# A three-helix minibinder on an MPN domain, side chain by side chain

An arginine on a target helix gives this site its character: long and positively charged, it stands beside a run of leucines, so charge and grease lie side by side. The target is an MPN domain-containing protein from Sphingomonas, and the sequence may be only one domain of it. The binder is an 81-residue minibinder.

Target sequence: MFGAVGPALAAGPDRLADVLADRDAARMLKAHHRAMLWTLREAAVRGPILATRHALIHYLHHAHAFAPVETLHAFFLNTRRELIAEEAIAQGTPSALSVEPRQVLERALLLGATGLVLVHNHPSGDPTPSAADRLFTRRLATAAECLDIRLHDHLVIARDGHAAIAVHAIVPE

Starting binder sequence: NEEKKEWLREFIESVKEDIKKLKAKGEPENKELIELYELMIKLAEERIKAIDEGSDEPKEKKELLKKYMIAAQKLKKRKAQ

A model of the two together, with the target as the first chain:
């Protein structure tokens, strides 16, 4: 059973309808949630993706903090750090072990991206990066450098907050 | 720098293994992807060489990057069809 609106809204529509015992109410809440996410996303990606970091974090928290499955997402950016595409790259526990850095970079090249921001959630609620998260991030940033692609940040999103893996020490300015 | 080089070497071996798998399948539509991966390996090898020499920009990087971008464009064109 969900203890708050966030987890309930992140659940699939059948689970929400069961909790509410009202399929029409569930539909209306999911539609409201999608509309809210749309407006938050618009604010987060209007300009260069990290120029309004708090808007991005706000969007990501509502979109991913209550998701029950760990998912790795990539924001593919142009040279002005404007969004080209946002894609789910890997899913399942642990998502960092189910994708290789070359797969992310192959996608970046196909999209013509020169910059990346990575995001994943921790279903545990704890945003602390794991050793595996840090290792994957270092590997990706190192390989990206060879292709003149910059990994700008790797954000971990969870119910209890967020964290950033400090990629600037890995990737030259 | 030794840690970065070791991770680049691991990356290279991972890509080589994927090329091997793609070639074993023998599917002609994978040709452009294999070419892209071979250029990825060369770029990573040049980065290792640059680290060993204490250089930020190896001489061959620009040429390899041009070839890489051409190969990526071919792959993008094929996927759009």
């Amino acid at each position: 059973m969900f203890g708050a609106v966030g987890p309930a809204l992140a659940a699939g529509p059948d689970r929400l309808a069961d909790v509410l015992a009202d399929r029409d109410a569930a539909r209306m809440l999911k539609a409201h949630h999608r509309a809210m996410l749309w407006t938050l996303r618009e604010a987060a990606v209007r300009g260069p993706i990290l120029a309004t970091r708090h808007a991005l974090i706000h969007y990501l928290h509502h979109a991913h903090a209550f998701a029950p499955v760990e998912t790795l997402h990539a924001f593919f950016l142009n040279t002005r750090r404007e969004l080209i595409a946002e894609e789910a790259i890997a899913q399942g526990t642990p998502s960092a072990l189910s994708v290789e850095p070359r797969q992310v970079l192959e996608r970046a090249l196909l999209l013509g991206a020169t910059g990346l921001v990575l995001v994943h959630n921790h279903p545990s609620g704890d945003p602390t990066p794991s050793a595996a998260d840090r290792l994957f991030t270092r590997r990706l940033a190192t390989a990206a450098e060879c292709l003149d692609i910059r990994l700008h940040d790797h954000l971990v999103i969870a119910r209890d907050g967020h964290a950033a893996i400090a990629v600037h020490a890995i990737v030259p300015e | 720098n030794e840690e970065k080089k070791e991770w680049l070497r691991e990356f290279i071996e991972s890509v080589k293994e994927d090329i091997k798998k793609l070639k074993a399948k023998g599917e002609p539509e994978n040709k452009e992807l294999i070419e892209l991966y071979e250029l990825m390996i060369k770029l990573a090898e040049e980065r290792i060489k640059a680290i060993d020499e204490g250089s930020d920009e190896p001489k061959e990087k620009k040429e390899l990057l041009k070839k890489y971008m051409i190969a990526a464009q071919k792959l993008k064109k094929r996927k759009a069809q």

That arginine is the target's R102. Around it lie L105, E106, L109 and L110, and a second helical stretch brings R138, R139, T142, A143, E145, C146 and L147, with D148 in the loop beyond. In the starting model, the binder's helix 1 places W7 on R138 and F11 on A143, helix 2 offers Y37 to R102, and helix 3 lays L65 and Y68 on L147.

Every structure and every verdict on binding here is computed; none of it has been measured.

## The arginine edge of helix 1

D18E and K79L come first, on helix 1 and helix 3 of the binder. It is this pair that is being evaluated, and the resulting binder is predicted to be a far tighter binder of the target than the parent sequence, so both mutations are carried forward. D18 has no steady target contact, whereas E18 packs on the target's R102 and forms a salt bridge with it. Glutamate carries the same charge as aspartate on a longer side chain, which probably helps it reach the arginine. L79 finds no steady contact, and its share of the gain cannot be separated. Elsewhere, E10 pairs with R139, while K4 loses its salt bridge with E145.

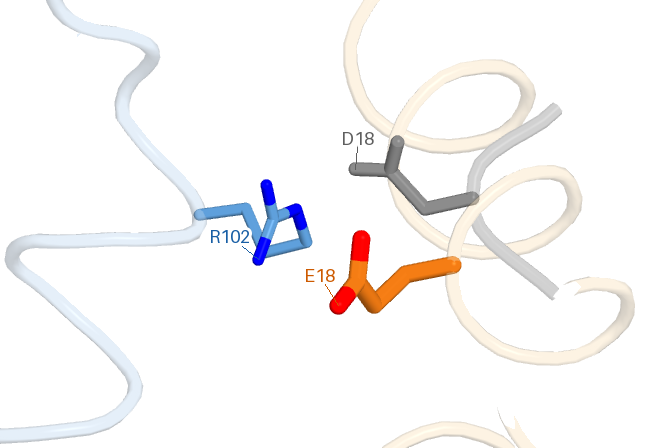
Close-up of D18E beside the target's R102, with the old side chain in gray, the new one in orange and the target in blue. Throughout, dashed lines are the polar contacts of just the one model drawn; the text follows the consensus of the predictions, so the two can differ.

W7L changes a single residue near the start of helix 1. The W7L variant is predicted to show stronger binding than the parent sequence, and it becomes the new parent. W7 packs on the target's L135, R138, R139 and T142; L7 keeps only R138 and T142. In return, the binder's E3 forms a salt bridge with R138 and K4 regains its own with E145. The likely reason is size: a smaller leucine may leave room for these charged neighbors to pair.

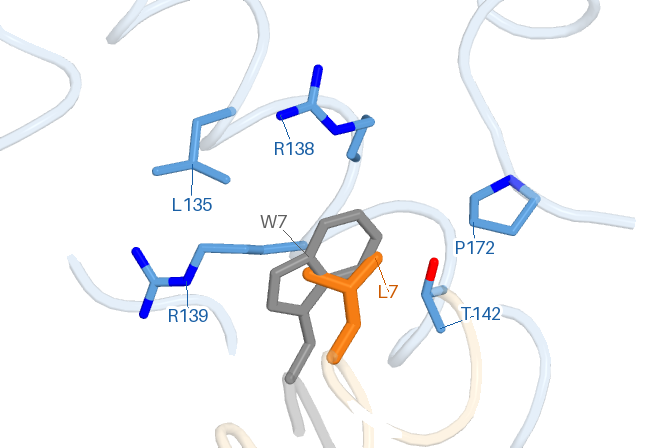
Close-up of W7L, with the target's L135, R138, R139, T142 and P172.

## Between R102 and the L109–L147 groove

V15K and Y68W pair a change on helix 1 with one on helix 3. In silico, this variant's affinity declines sharply relative to the parent sequence, which therefore stays in place. In the parent, V15 packs on the target's R102 and Y68 on L109 and L147. The model does not settle on a trustworthy placement for the variant, so its new contacts cannot be read. One plausible problem is that K15 brings a positive charge towards the positive R102, but the pair leaves the effect of W68 unresolved.

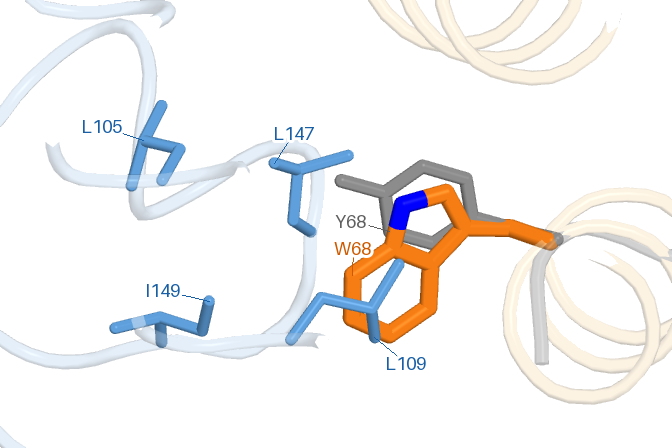
Close-up of Y68W, laid onto the earlier design's pose, with the target's L105, L109, L147 and I149.

V15T and Y68R revisit the same two positions. The predicted affinity conferred by this pair exceeds that of the parent sequence, and both mutations are carried forward. T15 still packs on R102, without adding charge. R68 keeps its packing on L109 and replaces the tyrosine's packing on L147 with a side-chain hydrogen bond to that residue's backbone. Arginine plausibly suits such a spot because it is long enough to lie along a leucine and still polar at its tip. Y37 also settles on E106, M40 on L147 and L79 on L110. The two mutations arrive together, so neither can claim the gain alone.

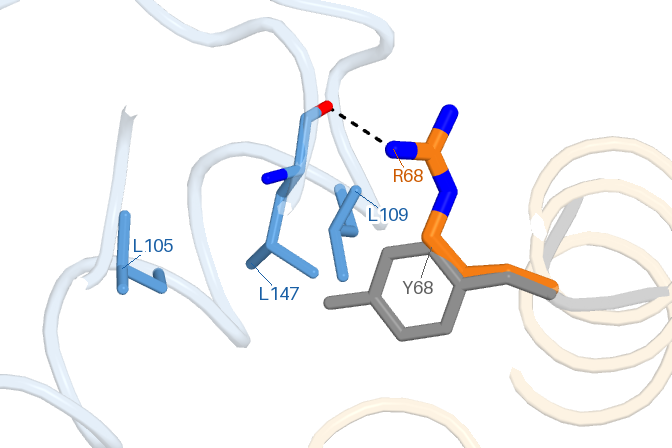
Close-up of Y68R, with the target's L105, L109 and L147.

## R139 and the leucine pocket under M40

E10M sits on helix 1, facing the target's R139. Our model estimates that E10M does not appreciably change binding, and the parent sequence is kept. In the current parent, E10 makes only a glancing contact with R139; M10 packs against it more fully. Methionine gives up the glutamate's favorable charge for a larger nonpolar surface, and the two effects may roughly cancel.

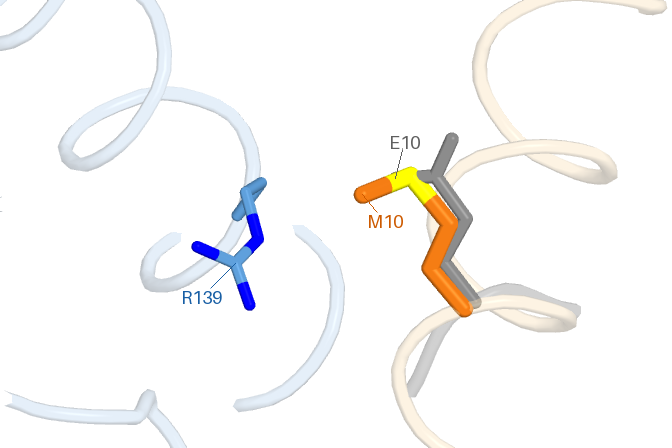
Close-up of E10M beside the target's R139.

M40H and L75V alter helix 2 and helix 3. With both in place, binding to the target is predicted to be far weaker than for the parent sequence, which is retained. M40 reaches the target's L105, E106, L109 and L147, while H40 holds on to only L109 and L147. V75 still packs on L110, as L75 does. Contacts also vanish from F11 to L105, L33 to E106 and L79 to L110. Histidine is more polar than methionine and probably fits a leucine-lined pocket less well, though L75V may share the blame.

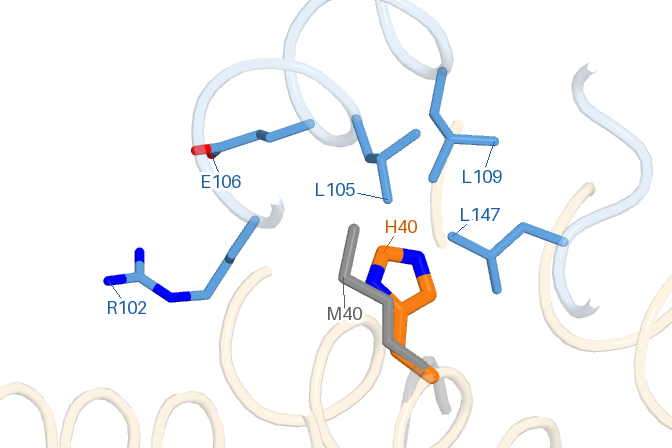
Close-up of M40H, with the target's R102, L105, E106, L109 and L147.

## From C146 across to E106

L8R places a charge on helix 1 where the parent has a leucine. It is L8R that is being evaluated, and the resulting binder is predicted to be about as tight a binder of the target as the parent sequence, which stays. R8 keeps the leucine's packing on T142 and C146 and adds a salt bridge with the target's E145. Meanwhile the binder's R47 loses its own salt bridge with E145, and L65 leaves L147. The new charge pair seems to replace an old one rather than add to it.

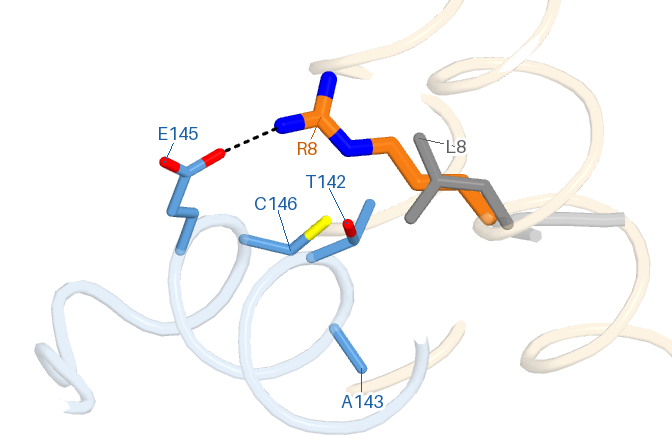
Close-up of L8R, with the target's T142, A143, E145 and C146.

L33Y and L43F enlarge two leucines on helix 2. This variant is expected to show binding on par with the parent sequence, and neither mutation is adopted. Y33 still packs on the target's E106, and F43 covers C146 as well as L147. Against that, K4 loses T142, while M40 and L65 both lose L147. The larger rings may gain surface only at their neighbors' expense.

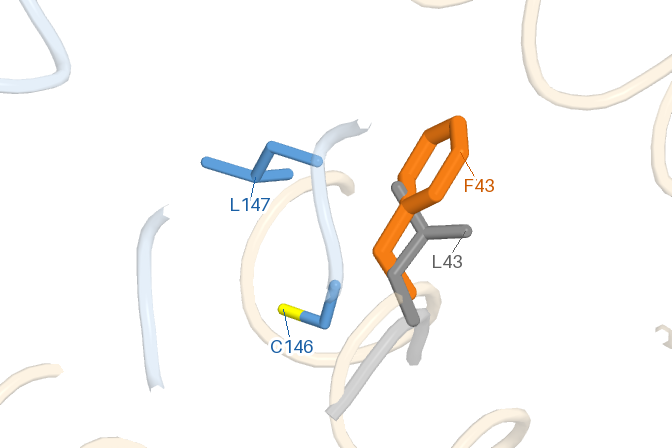
Close-up of L43F, with the target's C146 and L147.

E10W returns to the position facing R139. In silico, the variant's affinity is roughly on par with that of the parent sequence, which is unchanged. W10 packs on the target's P101 and R139, clearly more than E10 manages, but Y37 loses its packing on E106. A broad aromatic ring can cover an arginine and a proline, yet here that extra cover brings no predicted gain.

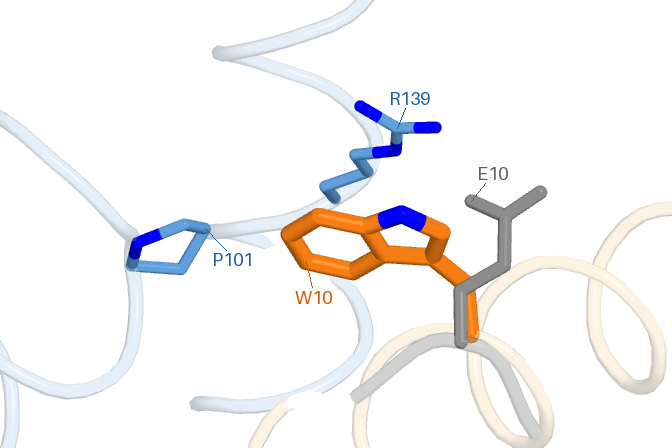
Close-up of E10W, with the target's P101 and R139.

## F11 and the far end of helix 3

F11V and L75I trim a phenylalanine on helix 1 and reshape a leucine on helix 3. The predicted affinity conferred by this pair trails that of the parent sequence by a wide margin, so the parent is kept. F11 spans the target's R102, L105 and A143, whereas V11 touches only A143. I75 keeps its contact with L110, but nearby A72 loses L109 and L79 loses L110. Valine is probably too small to cover what phenylalanine covers, although the part played by L75I remains open.

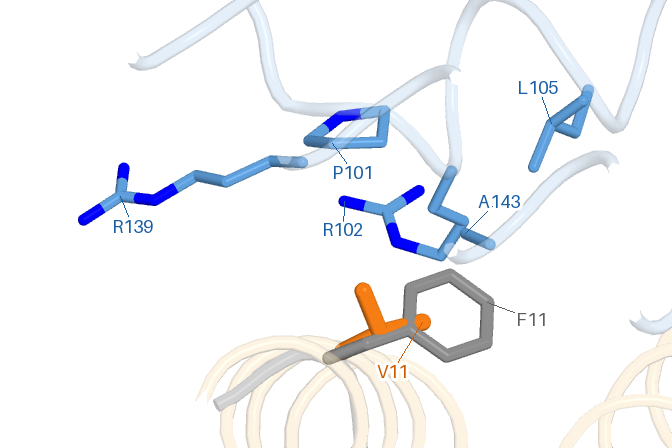
Close-up of F11V, with the target's P101, R102, L105, R139 and A143.

F11L and L43I test a larger replacement at position 11 alongside a change on helix 2. Our model estimates that the pair diminishes binding, and the parent sequence remains. L11 holds R102 and A143 but loses L105. I43 keeps L147 and gains C146. Leucine, though bigger than valine, is still smaller than phenylalanine, which may explain the missing contact; the pairing keeps that from being certain.

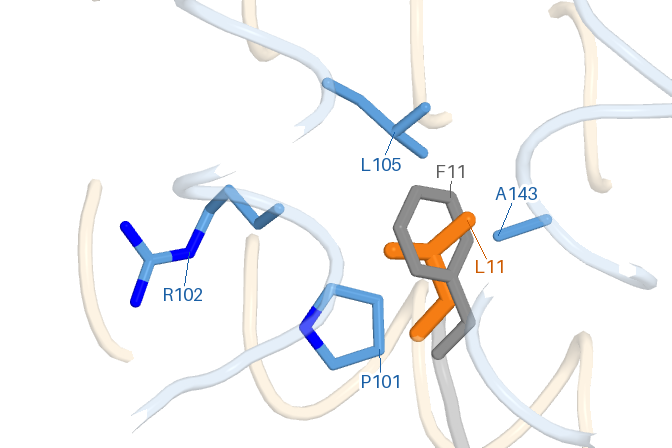
Close-up of F11L, with the target's P101, R102, L105 and A143.

E18Y and A72W introduce two aromatic residues, on helix 1 and helix 3. With both in place, binding to the target is predicted to be far weaker than for the parent sequence, which stays. The contacts do not explain this: Y18 still packs on R102, and W72 packs on L109 and gains L110. One possible cost is the loss of the glutamate's negative charge beside R102, but the bulk of W72 could matter just as much.

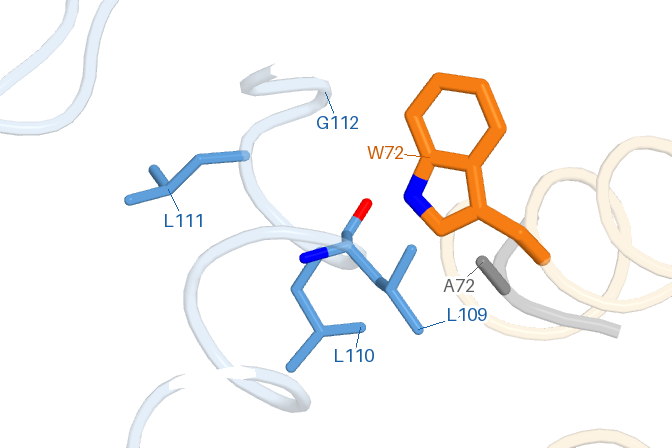
Close-up of A72W, with the target's L109, L110, L111 and G112.

## Both margins of the interface

E10P and K76I work at opposite edges, on helix 1 and helix 3. It is this pair that is being evaluated, and the resulting binder is predicted to bind about as tightly as the parent sequence, which is retained. P10 packs on the target's R139, and I76 packs on L110, where K76 hardly makes contact. L8 gains A143, but R47 loses its salt bridge with E145, A72 loses L109 and L79 loses L110. The gains and losses may balance. Proline is generally a poor helix residue, so the tie is no recommendation for it.

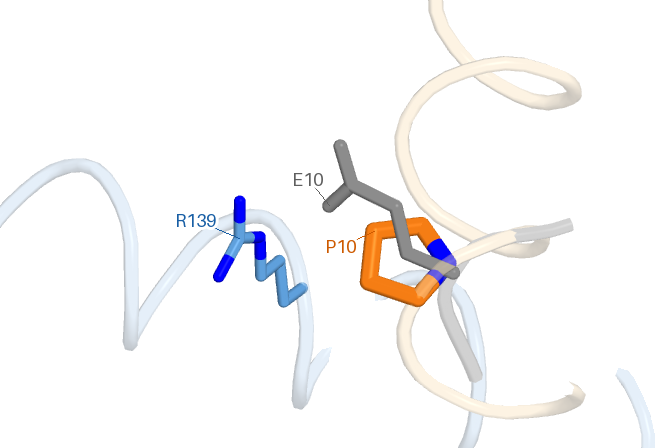
Close-up of E10P beside the target's R139.

E10R and A72E alter charge on helix 1 and helix 3. This variant is predicted to show weaker binding than the parent sequence, which holds its place. R10 packs on the target's R139 but sets like charge against like, a probable penalty. E72 keeps its packing on L109. New contacts from S14 to E100 and from K76 to L110 do not rescue the prediction, and the pair does not show which mutation costs more.

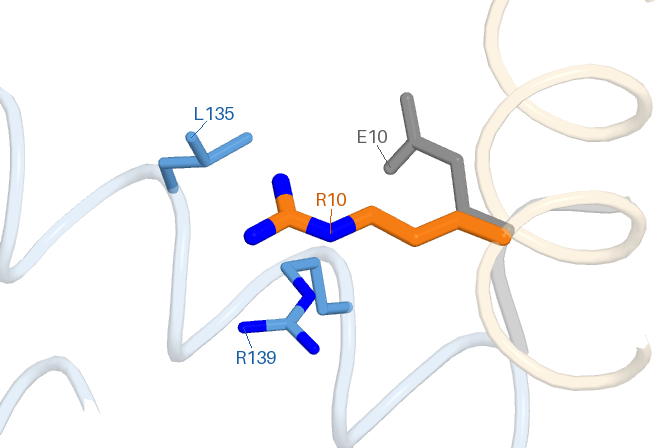
Close-up of E10R, with the target's L135 and R139.

L8F and K61I change a helix 1 contact and a helix 3 charge. In silico, the variant's affinity is about on par with that of the parent sequence, and neither mutation is carried forward. F8 packs on T142 and C146 just as L8 does. I61 has no steady contact, so the salt bridge from K61 to the target's D148 is gone, as is R47's with E145. L7 picks up P172 and F11 picks up C146. These new nonpolar contacts may offset the lost charge pairs.

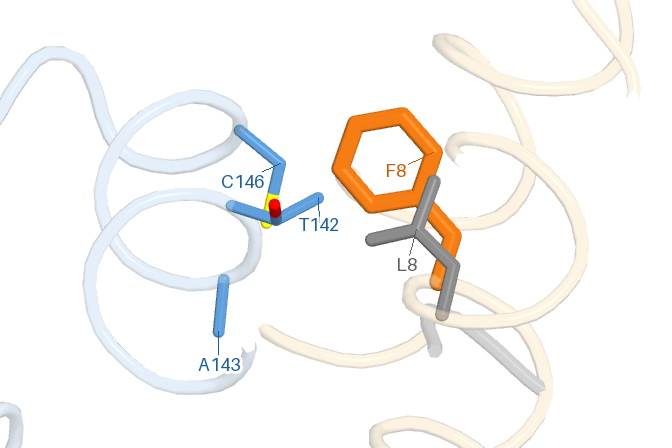
Close-up of L8F, with the target's T142, A143 and C146.

## Helix 2 facing R102 and E106

L33N and Y37N put two small polar side chains on helix 2. The predicted affinity conferred by this pair trails that of the parent sequence, so the parent stays. N33 exchanges packing on the target's E106 for a hydrogen bond to it. N37 hydrogen-bonds to R102 but gives up the tyrosine's packing on R102 and E106, along with its hydrogen bond to E106. Asparagine can supply polarity but little surface, which probably leaves the patch thinly covered.

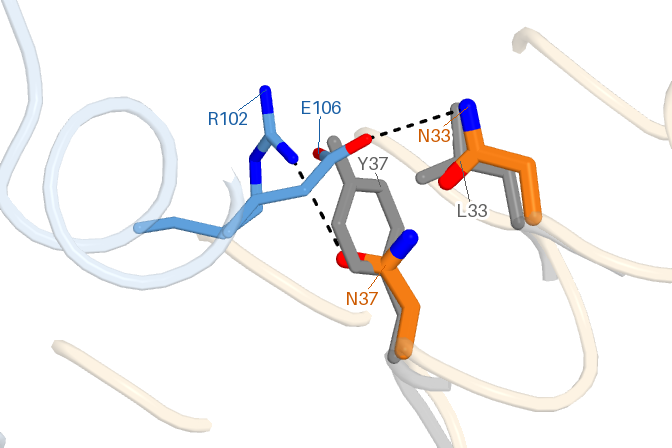
Close-up of Y37N and L33N, with the target's R102 and E106.

Y37W keeps an aromatic ring at position 37. Our model estimates that Y37W leaves binding about the same, and the parent sequence is kept. W37 packs on R102 and retains the hydrogen bond to E106, losing only the packing on E106. Both side chains combine a ring with hydrogen-bonding ability, a likely reason they are interchangeable here.

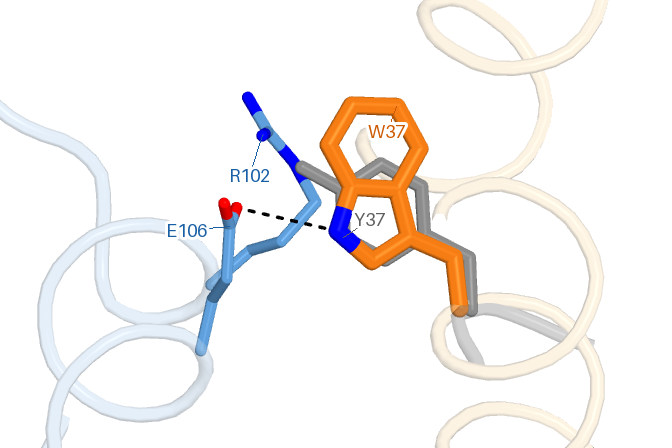
Close-up of Y37W, with the target's R102 and E106.

L33N and M40E make helix 2 more polar at two positions. With both in place, binding to the target is predicted to be weaker than for the parent sequence, which is not replaced. N33 only grazes E106, and E40 keeps L147 but loses L105, E106 and L109. F11 also leaves L105, and T15 leaves R102. New hydrogen bonds from K61 and K76 to the backbones of E145 and L110 do not make up the difference. A negative charge probably suits neither the leucines nor nearby E106, though L33N may contribute.

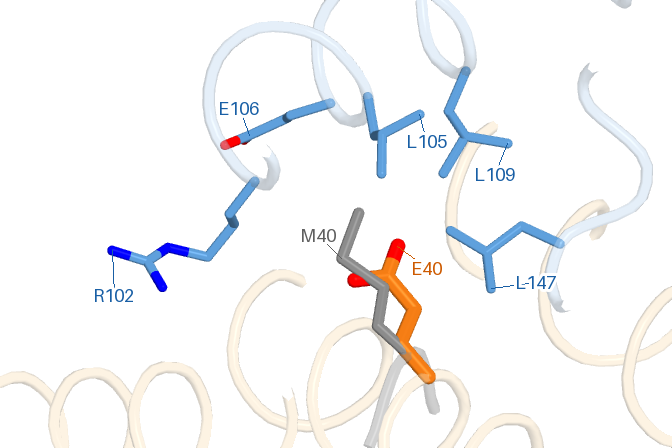
Close-up of M40E, with the target's R102, L105, E106, L109 and L147.

## The assembled interface

The overall best design by prediction is the parent sequence that carries W7L, V15T, D18E, Y68R and K79L. It is predicted to bind far better than the starting design, with a confidently modelled interface.

Final binder sequence: NEEKKELLREFIESTKEEIKKLKAKGEPENKELIELYELMIKLAEERIKAIDEGSDEPKEKKELLKKRMIAAQKLKKRLAQ

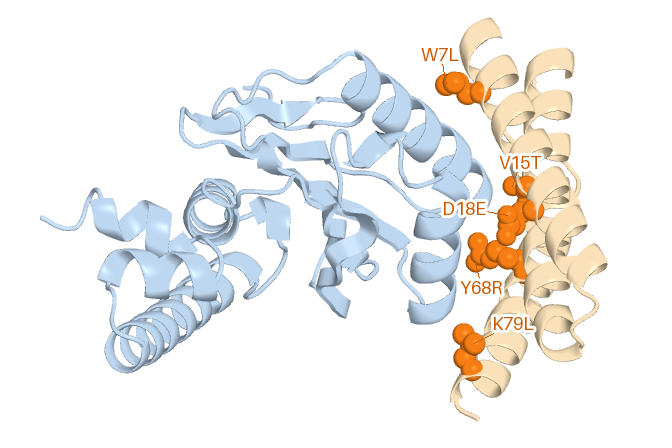
The whole final complex, with the target in pale blue, the binder in pale orange and the side chains that differ from the start as orange spheres.

## What this target wants from a binder

The predictions favor a greasy center with charges chosen to match its rim. F11 and M40 carry that center, spanning R102, L105 and A143 on one side and L105, E106, L109 and L147 on the other. Position 11 favors a full-sized aromatic, and position 40 a long nonpolar chain; each replacement tried there loses contacts and ranks lower, though always with a partner mutation.

Near R102, the predictions favor E18 and a small, uncharged T15, and advise against adding positive charge. Position 37 accepts tyrosine or tryptophan, while asparagine appears only in a weaker-ranked pair. At position 7, leucine is favored over tryptophan, the one gain traced to a single mutation. R68 looks well suited to L109 and the backbone of L147, but its benefit is not separated from that of T15.

Other positions are more forgiving. Position 10 tolerates methionine or tryptophan, while arginine facing R139 is probably best avoided, though it was tried only alongside A72E. Position 8 accepts arginine, and apparently phenylalanine. At positions 33, 72 and 75, caution favors keeping leucine, alanine and leucine: asparagine at 33, tryptophan or glutamate at 72, and valine or isoleucine at 75 occur only in lower-ranked pairs, where the cause stays unresolved. More contact alone is no guarantee of a better prediction.